A methionine sits on a helix of the target, a bacterial SnoaL-like domain-containing protein, with a proline, a leucine and a valine close by. Polar and charged side chains border this nonpolar patch, and a loop near the target's C-terminus extends the site.

The target sequence: MVFQLLWTQAVVDPLGEMVARNFVDHLANRDLDRTTALLSAKVNFDGKVVEGEEARSAFLQRTFAAHPASIRFSRVTVMTGPQAVARFGRPPARLGTLNLDRALVVLARRKIGGLVLVLEEEDRIPGRWRVVALTD

The starting design, a 69-residue minibinder: MPDYTLIFRTPKSIGIRIPRSLLPKYERAMEAQGFVYRVVPVSGDDVFITLFSENSEEGQEEKARRARQ

Co-folded model of the target and the binder:
């Protein structure tokens, strides 16, 4: 019983991990449509909660504009929420309330800085993961 | 408790083994997200699923193979 609960929290869901990896790839290729499609309906962009397809797409375009050459990532690490907290502590307050017990946290490293993503599984569609927070 | 067994994980692919009875659940989730994947029957009542990164060479080849069918 207790052992099974700890196992579930420690294991990265492969469907969520693939969403995370595809999102990072789409972002690196500056594929606005495919990147936007993997966002949750409400997304926290570095402290600002954005809703609606047009608004979310506009915030992604701001990310592309801030990095006009390309967004290249040297290392992508996918962790469970508990794993990330154990290694790095709680996330910045500006990301708001996150359901870290059920979340995936992604660190995408660049030559300068990096990207942090948080993904959650949608309640209404089991196995469907989406990016709920993004910060650099 | 996870309902899958992780077989391998690479930067561009993830391989899992599940009971065949769970395949509809996984296919629904993978199709809903537009994943590139391959399903191979294995011994017993299990199937092996490989999830491919969209940008992988193996993923592009699998996409092409499906288009030929």

All structures and effects on binding here are computed rather than measured, and each outcome reflects how a structure prediction model rates the interface. Each trial makes one substitution in the baseline, the best binder so far.

## Trial 1: L51H

Q: What does L51H do in the binder's fourth strand?

A: Predicted affinity decreases sharply. L51 rests against the target's P14 and L15, whereas the histidine variant cannot be placed on the target with confidence. A polar ring probably suits this nonpolar patch badly.

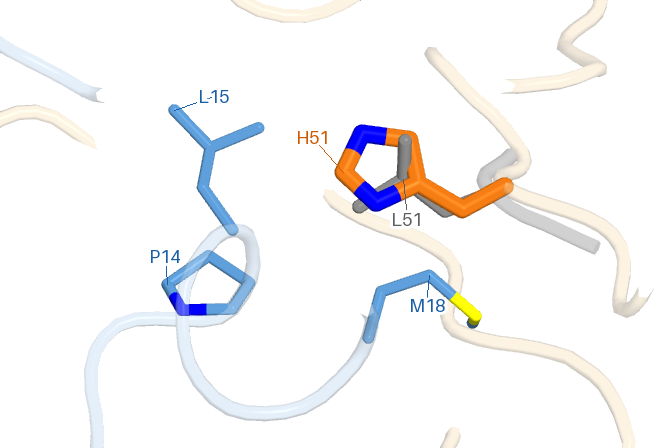
L51H beside target P14, L15 and M18, with the old side chain gray, the new one orange and target residues blue. Dashes in these pictures mark polar contacts in a single prediction; a bond that most other predictions lack is treated as absent in the text.

## Trial 2: A32V

Q: How does A32V fare in the binder's first helix?

A: Predicted affinity is about the same. Alanine has no consistent partner, while valine reaches the target's R128. The binder's Q33, however, loses its hydrogen bond to the backbone of target W129, which may cancel the gain. A32 stays.

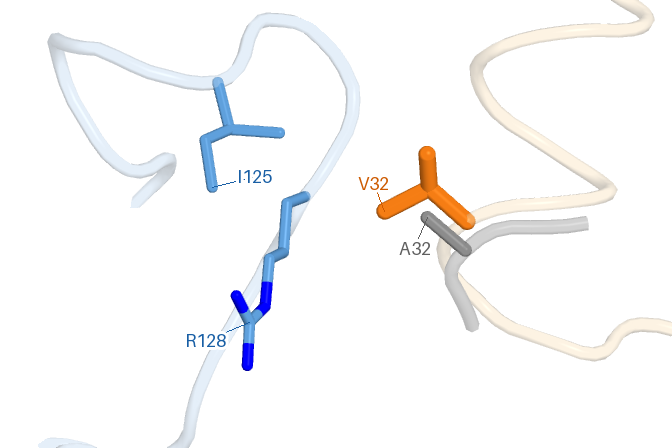
A32V with target I125 and R128.

## Trial 3: T10M

Q: What follows from T10M in the binder's first strand?

A: The variant is a poorer predicted binder. Threonine only grazes the target's R21; methionine lies against both R21 and V76. The binder shifts, and its P2 and Y4 lose contacts with target W7, V12 and P14. Accommodating the longer side chain seems to cost more than it gains.

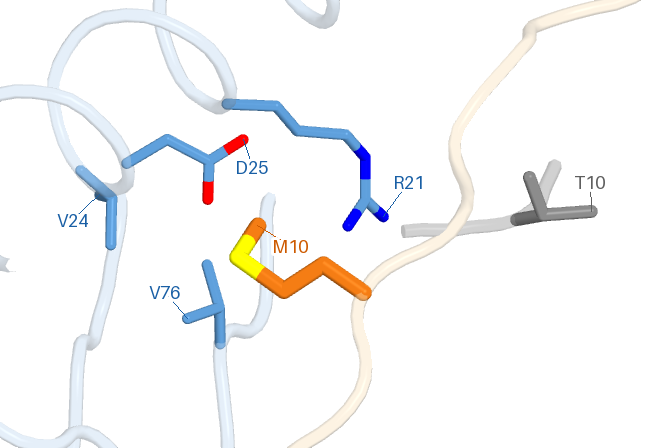
T10M with target R21, V24, D25 and V76, the old binder overlaid on the new pose.

## Trial 4: M1W

Q: What happens with M1W at the binder's N-terminus?

A: It is inferior by the score. M1 hydrogen-bonds through its backbone to the target's T8. With tryptophan, no reliable binding arrangement emerges, so the contacts cannot show whether the bulky ring itself is the problem.

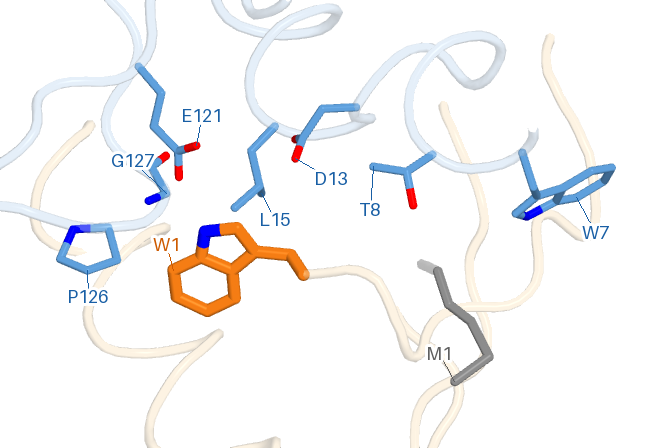
M1W overlaid on the earlier pose, near target W7, T8, D13, L15 and G127.

## Trial 5: S53P

Q: How does S53P affect the loop after the binder's fourth strand?

A: Predicted affinity increases greatly, and S53P enters the baseline. Serine's hydrogen bond to target D25 gives way to proline packing against target M18. The binder's R9 and T10 also gain hydrogen bonds to target V78 and R21, though R9 nears the like-charged R21. Proline plausibly helps by covering nonpolar surface and stiffening the loop.

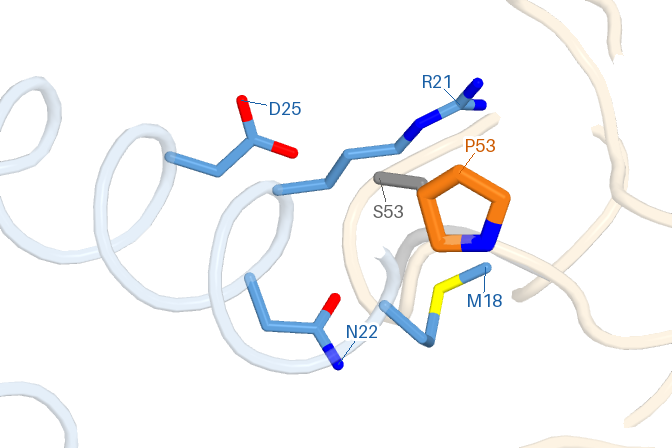
S53P with target M18, R21, N22 and D25.

## Trial 6: F35L

Q: What does F35L do in the loop after the binder's first helix?

A: It gives a better predicted binder and is carried forward. Leucine meets the same target residues as phenylalanine: L15, M18 and V19. The binder's M30 now reaches L15 and its Q33 reaches V19, although L51 leaves L15 and R9 loses its bond to target V78. The smaller side chain may let the helix settle closer.

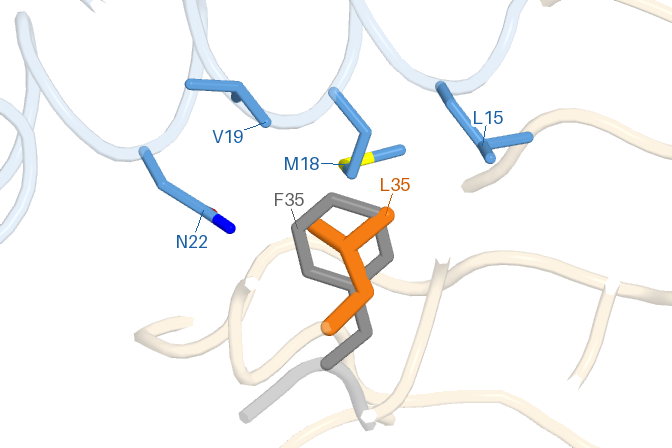
F35L with target L15, M18, V19 and N22.

## Trial 7: Y4M

Q: How does Y4M fare in the binder's N-terminal loop?

A: The variant is level with the baseline by the score, and Y4 stays. Both side chains lean on the target's P14, suggesting that this contact does not require an aromatic ring.

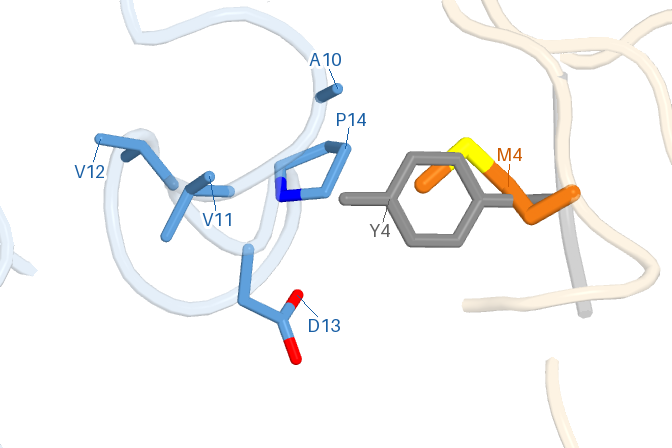
Y4M with target A10, V11, V12, D13 and P14.

## Trial 8: T10V

Q: What does T10V do in the binder's first strand?

A: Predicted affinity decreases. T10's backbone hydrogen bond to target R21 disappears, and valine finds no lasting contact, though the binder's I14 gains one with target P14. Since valine resembles threonine in shape and methionine also fares worse, the hydroxyl may help position this strand.

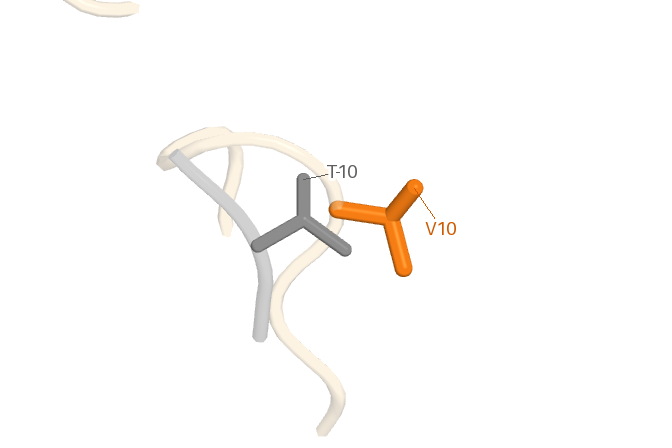
T10V, the old binder overlaid on the new pose, with no target residue close enough to draw.

## Trial 9: L35I

Q: What happens when L35I moves the branch point of this binder loop residue?

A: Predicted affinity is essentially unchanged, so L35 remains. Isoleucine keeps the contacts with target L15, M18 and V19, a patch that appears to accept either aliphatic shape.

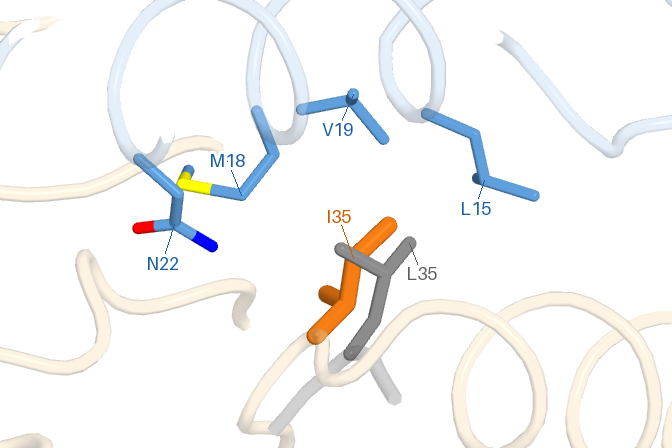
L35I with target L15, M18, V19 and N22.

## Trial 10: Q33F

Q: How does Q33F fare in the binder's first helix?

A: It is far inferior by the score. Glutamine touches target V19 and R128 and hydrogen-bonds to the backbone of G127 and W129. Phenylalanine spreads along target G127 through R130 but cannot make those bonds, probably leaving polar backbone groups covered and without partners.

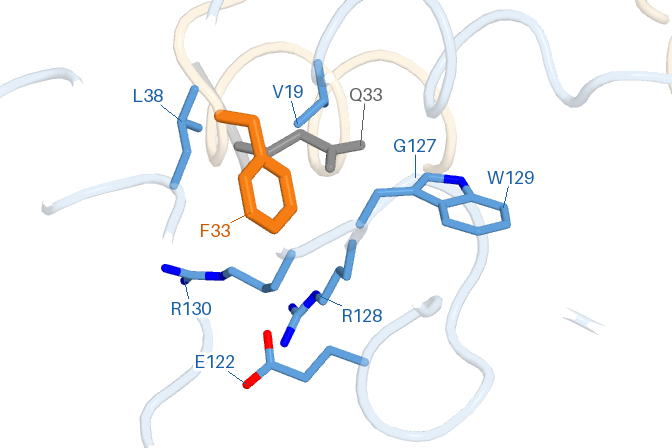
Q33F with target V19, G127, R128, W129 and R130.

## Trial 11: I14M

Q: What follows from I14M in the binder's second strand?

A: The result is a poorer predicted binder. Isoleucine sits against target E17, M18 and R21; methionine trades R21 for P14. The binder's T10 loses its bond to R21, and its L51 swaps target M18 for L15. A flexible, unbranched chain may brace this region less well.

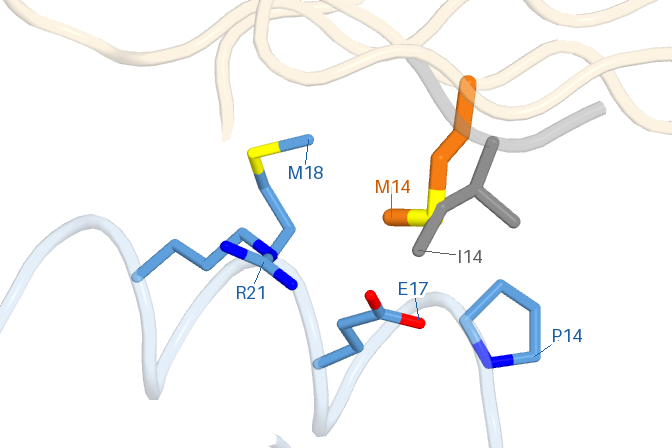
I14M with target P14, E17, M18 and R21.

## Trial 12: S13Q

Q: What does S13Q do in the same binder strand?

A: Predicted affinity holds steady, and S13 stays. Neither side chain consistently reaches the target. The binder's R9 and I14 gain contacts while its T10 loses the bond to target R21, with no evident net effect.

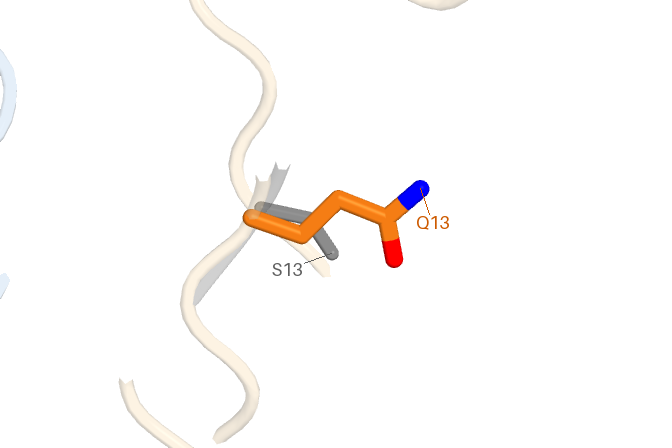
S13Q, with no target residue near enough to draw.

## Trial 13: Q33N

Q: What happens when Q33N shortens this side chain in the binder's first helix?

A: The variant is superior by the score and becomes the baseline. Asparagine keeps the packing with target V19 and R128 and the bonds to the G127 and W129 backbone. The binder's M1 gains contacts with target D13 and L15, and its N55 with target D25, while L35 loses target V19. The shorter amide may improve the overall fit, since its own partners are unchanged.

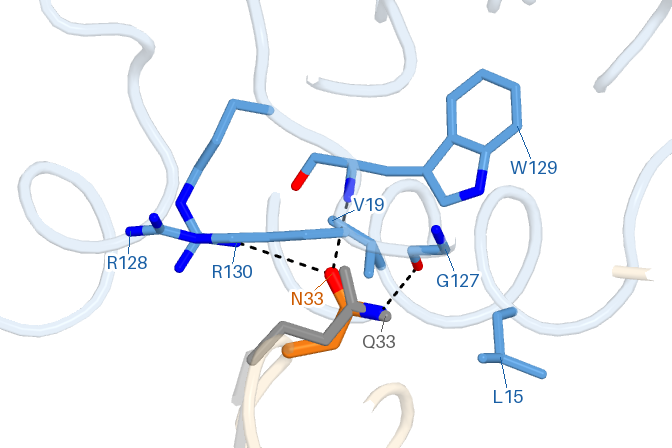
Q33N with target L15, V19 and G127 through R130.

## Trial 14: F52L

Q: How does F52L fare in the binder's fourth strand?

A: Predicted affinity decreases steeply. Phenylalanine only brushes target M18 and leucine has no stable contact, which hardly explains the drop. Elsewhere, the binder's M1 and T10 lose hydrogen bonds while its P2, I14 and I16 gain packing. The ring may support the binder's own fold.

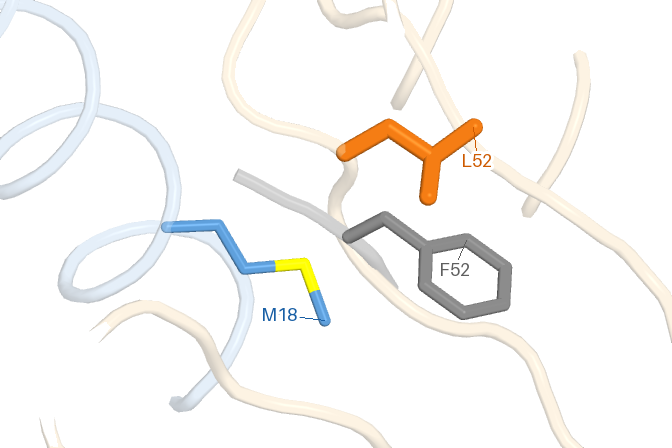
F52L with target M18.

## Trial 15: I14D

Q: What does I14D do in the binder's second strand?

A: It makes a much poorer predicted binder. Isoleucine packs against target E17, M18 and R21, but the aspartate variant has no dependable placement. A short, negative side chain is probably unwelcome beside nonpolar M18 and acidic E17.

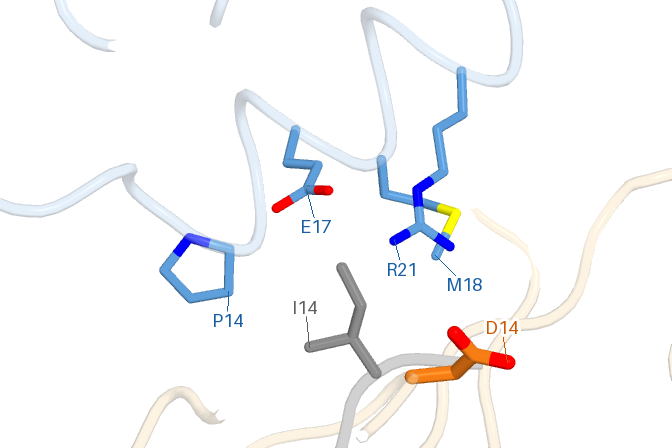
I14D overlaid on the earlier pose, with target P14, E17, M18 and R21.

## Trial 16: F52W

Q: What follows from F52W in the binder's fourth strand?

A: The two designs are comparable by the score, so F52 stays. Tryptophan, like phenylalanine, only skims target M18. Given leucine's result, this suggests that a large aromatic side chain matters here for reasons other than direct contact.

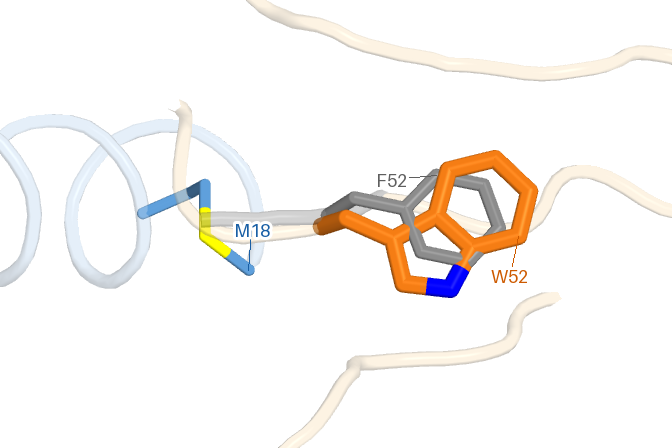
F52W with target M18.

## What the target wants

The best design carries S53P+F35L+Q33N. It is a far better predicted binder than the start, with a confidently modelled interface.

Its sequence: MPDYTLIFRTPKSIGIRIPRSLLPKYERAMEANGLVYRVVPVSGDDVFITLFPENSEEGQEEKARRARQ

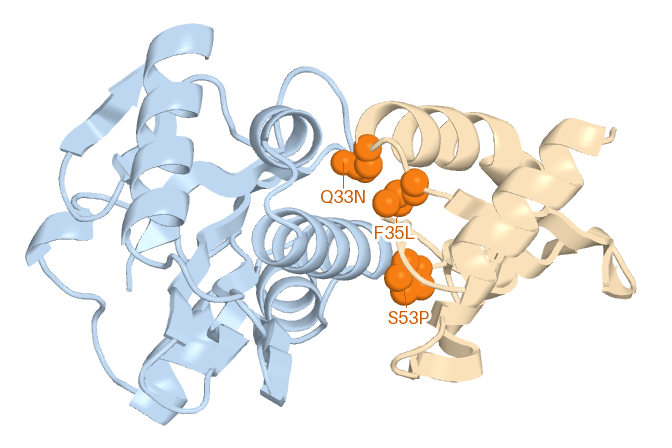
The final complex, with the target pale blue, the binder pale orange and side chains that differ from the start as orange spheres.

The predictions favor compact nonpolar side chains over the target's P14, L15 and M18: isoleucine at binder position 14, leucine at 51, leucine or isoleucine at 35, and proline at 53. At position 33 they favor an amide, preferably asparagine, that bonds to the backbone of target G127 and W129. Threonine at 10 and an aromatic residue at 52 appear to play supporting roles. Around the edge, binder R9 and E54 form modelled salt bridges with target E17 and R34, although no trial tests them.

The predictions weigh most heavily against histidine at 51, aspartate at 14, phenylalanine at 33 and leucine at 52. They also disfavor methionine at 10 or 14, valine at 10 and tryptophan at 1. Added contact alone does not reliably raise predicted affinity; the favored side chains match the local surface in both size and polarity.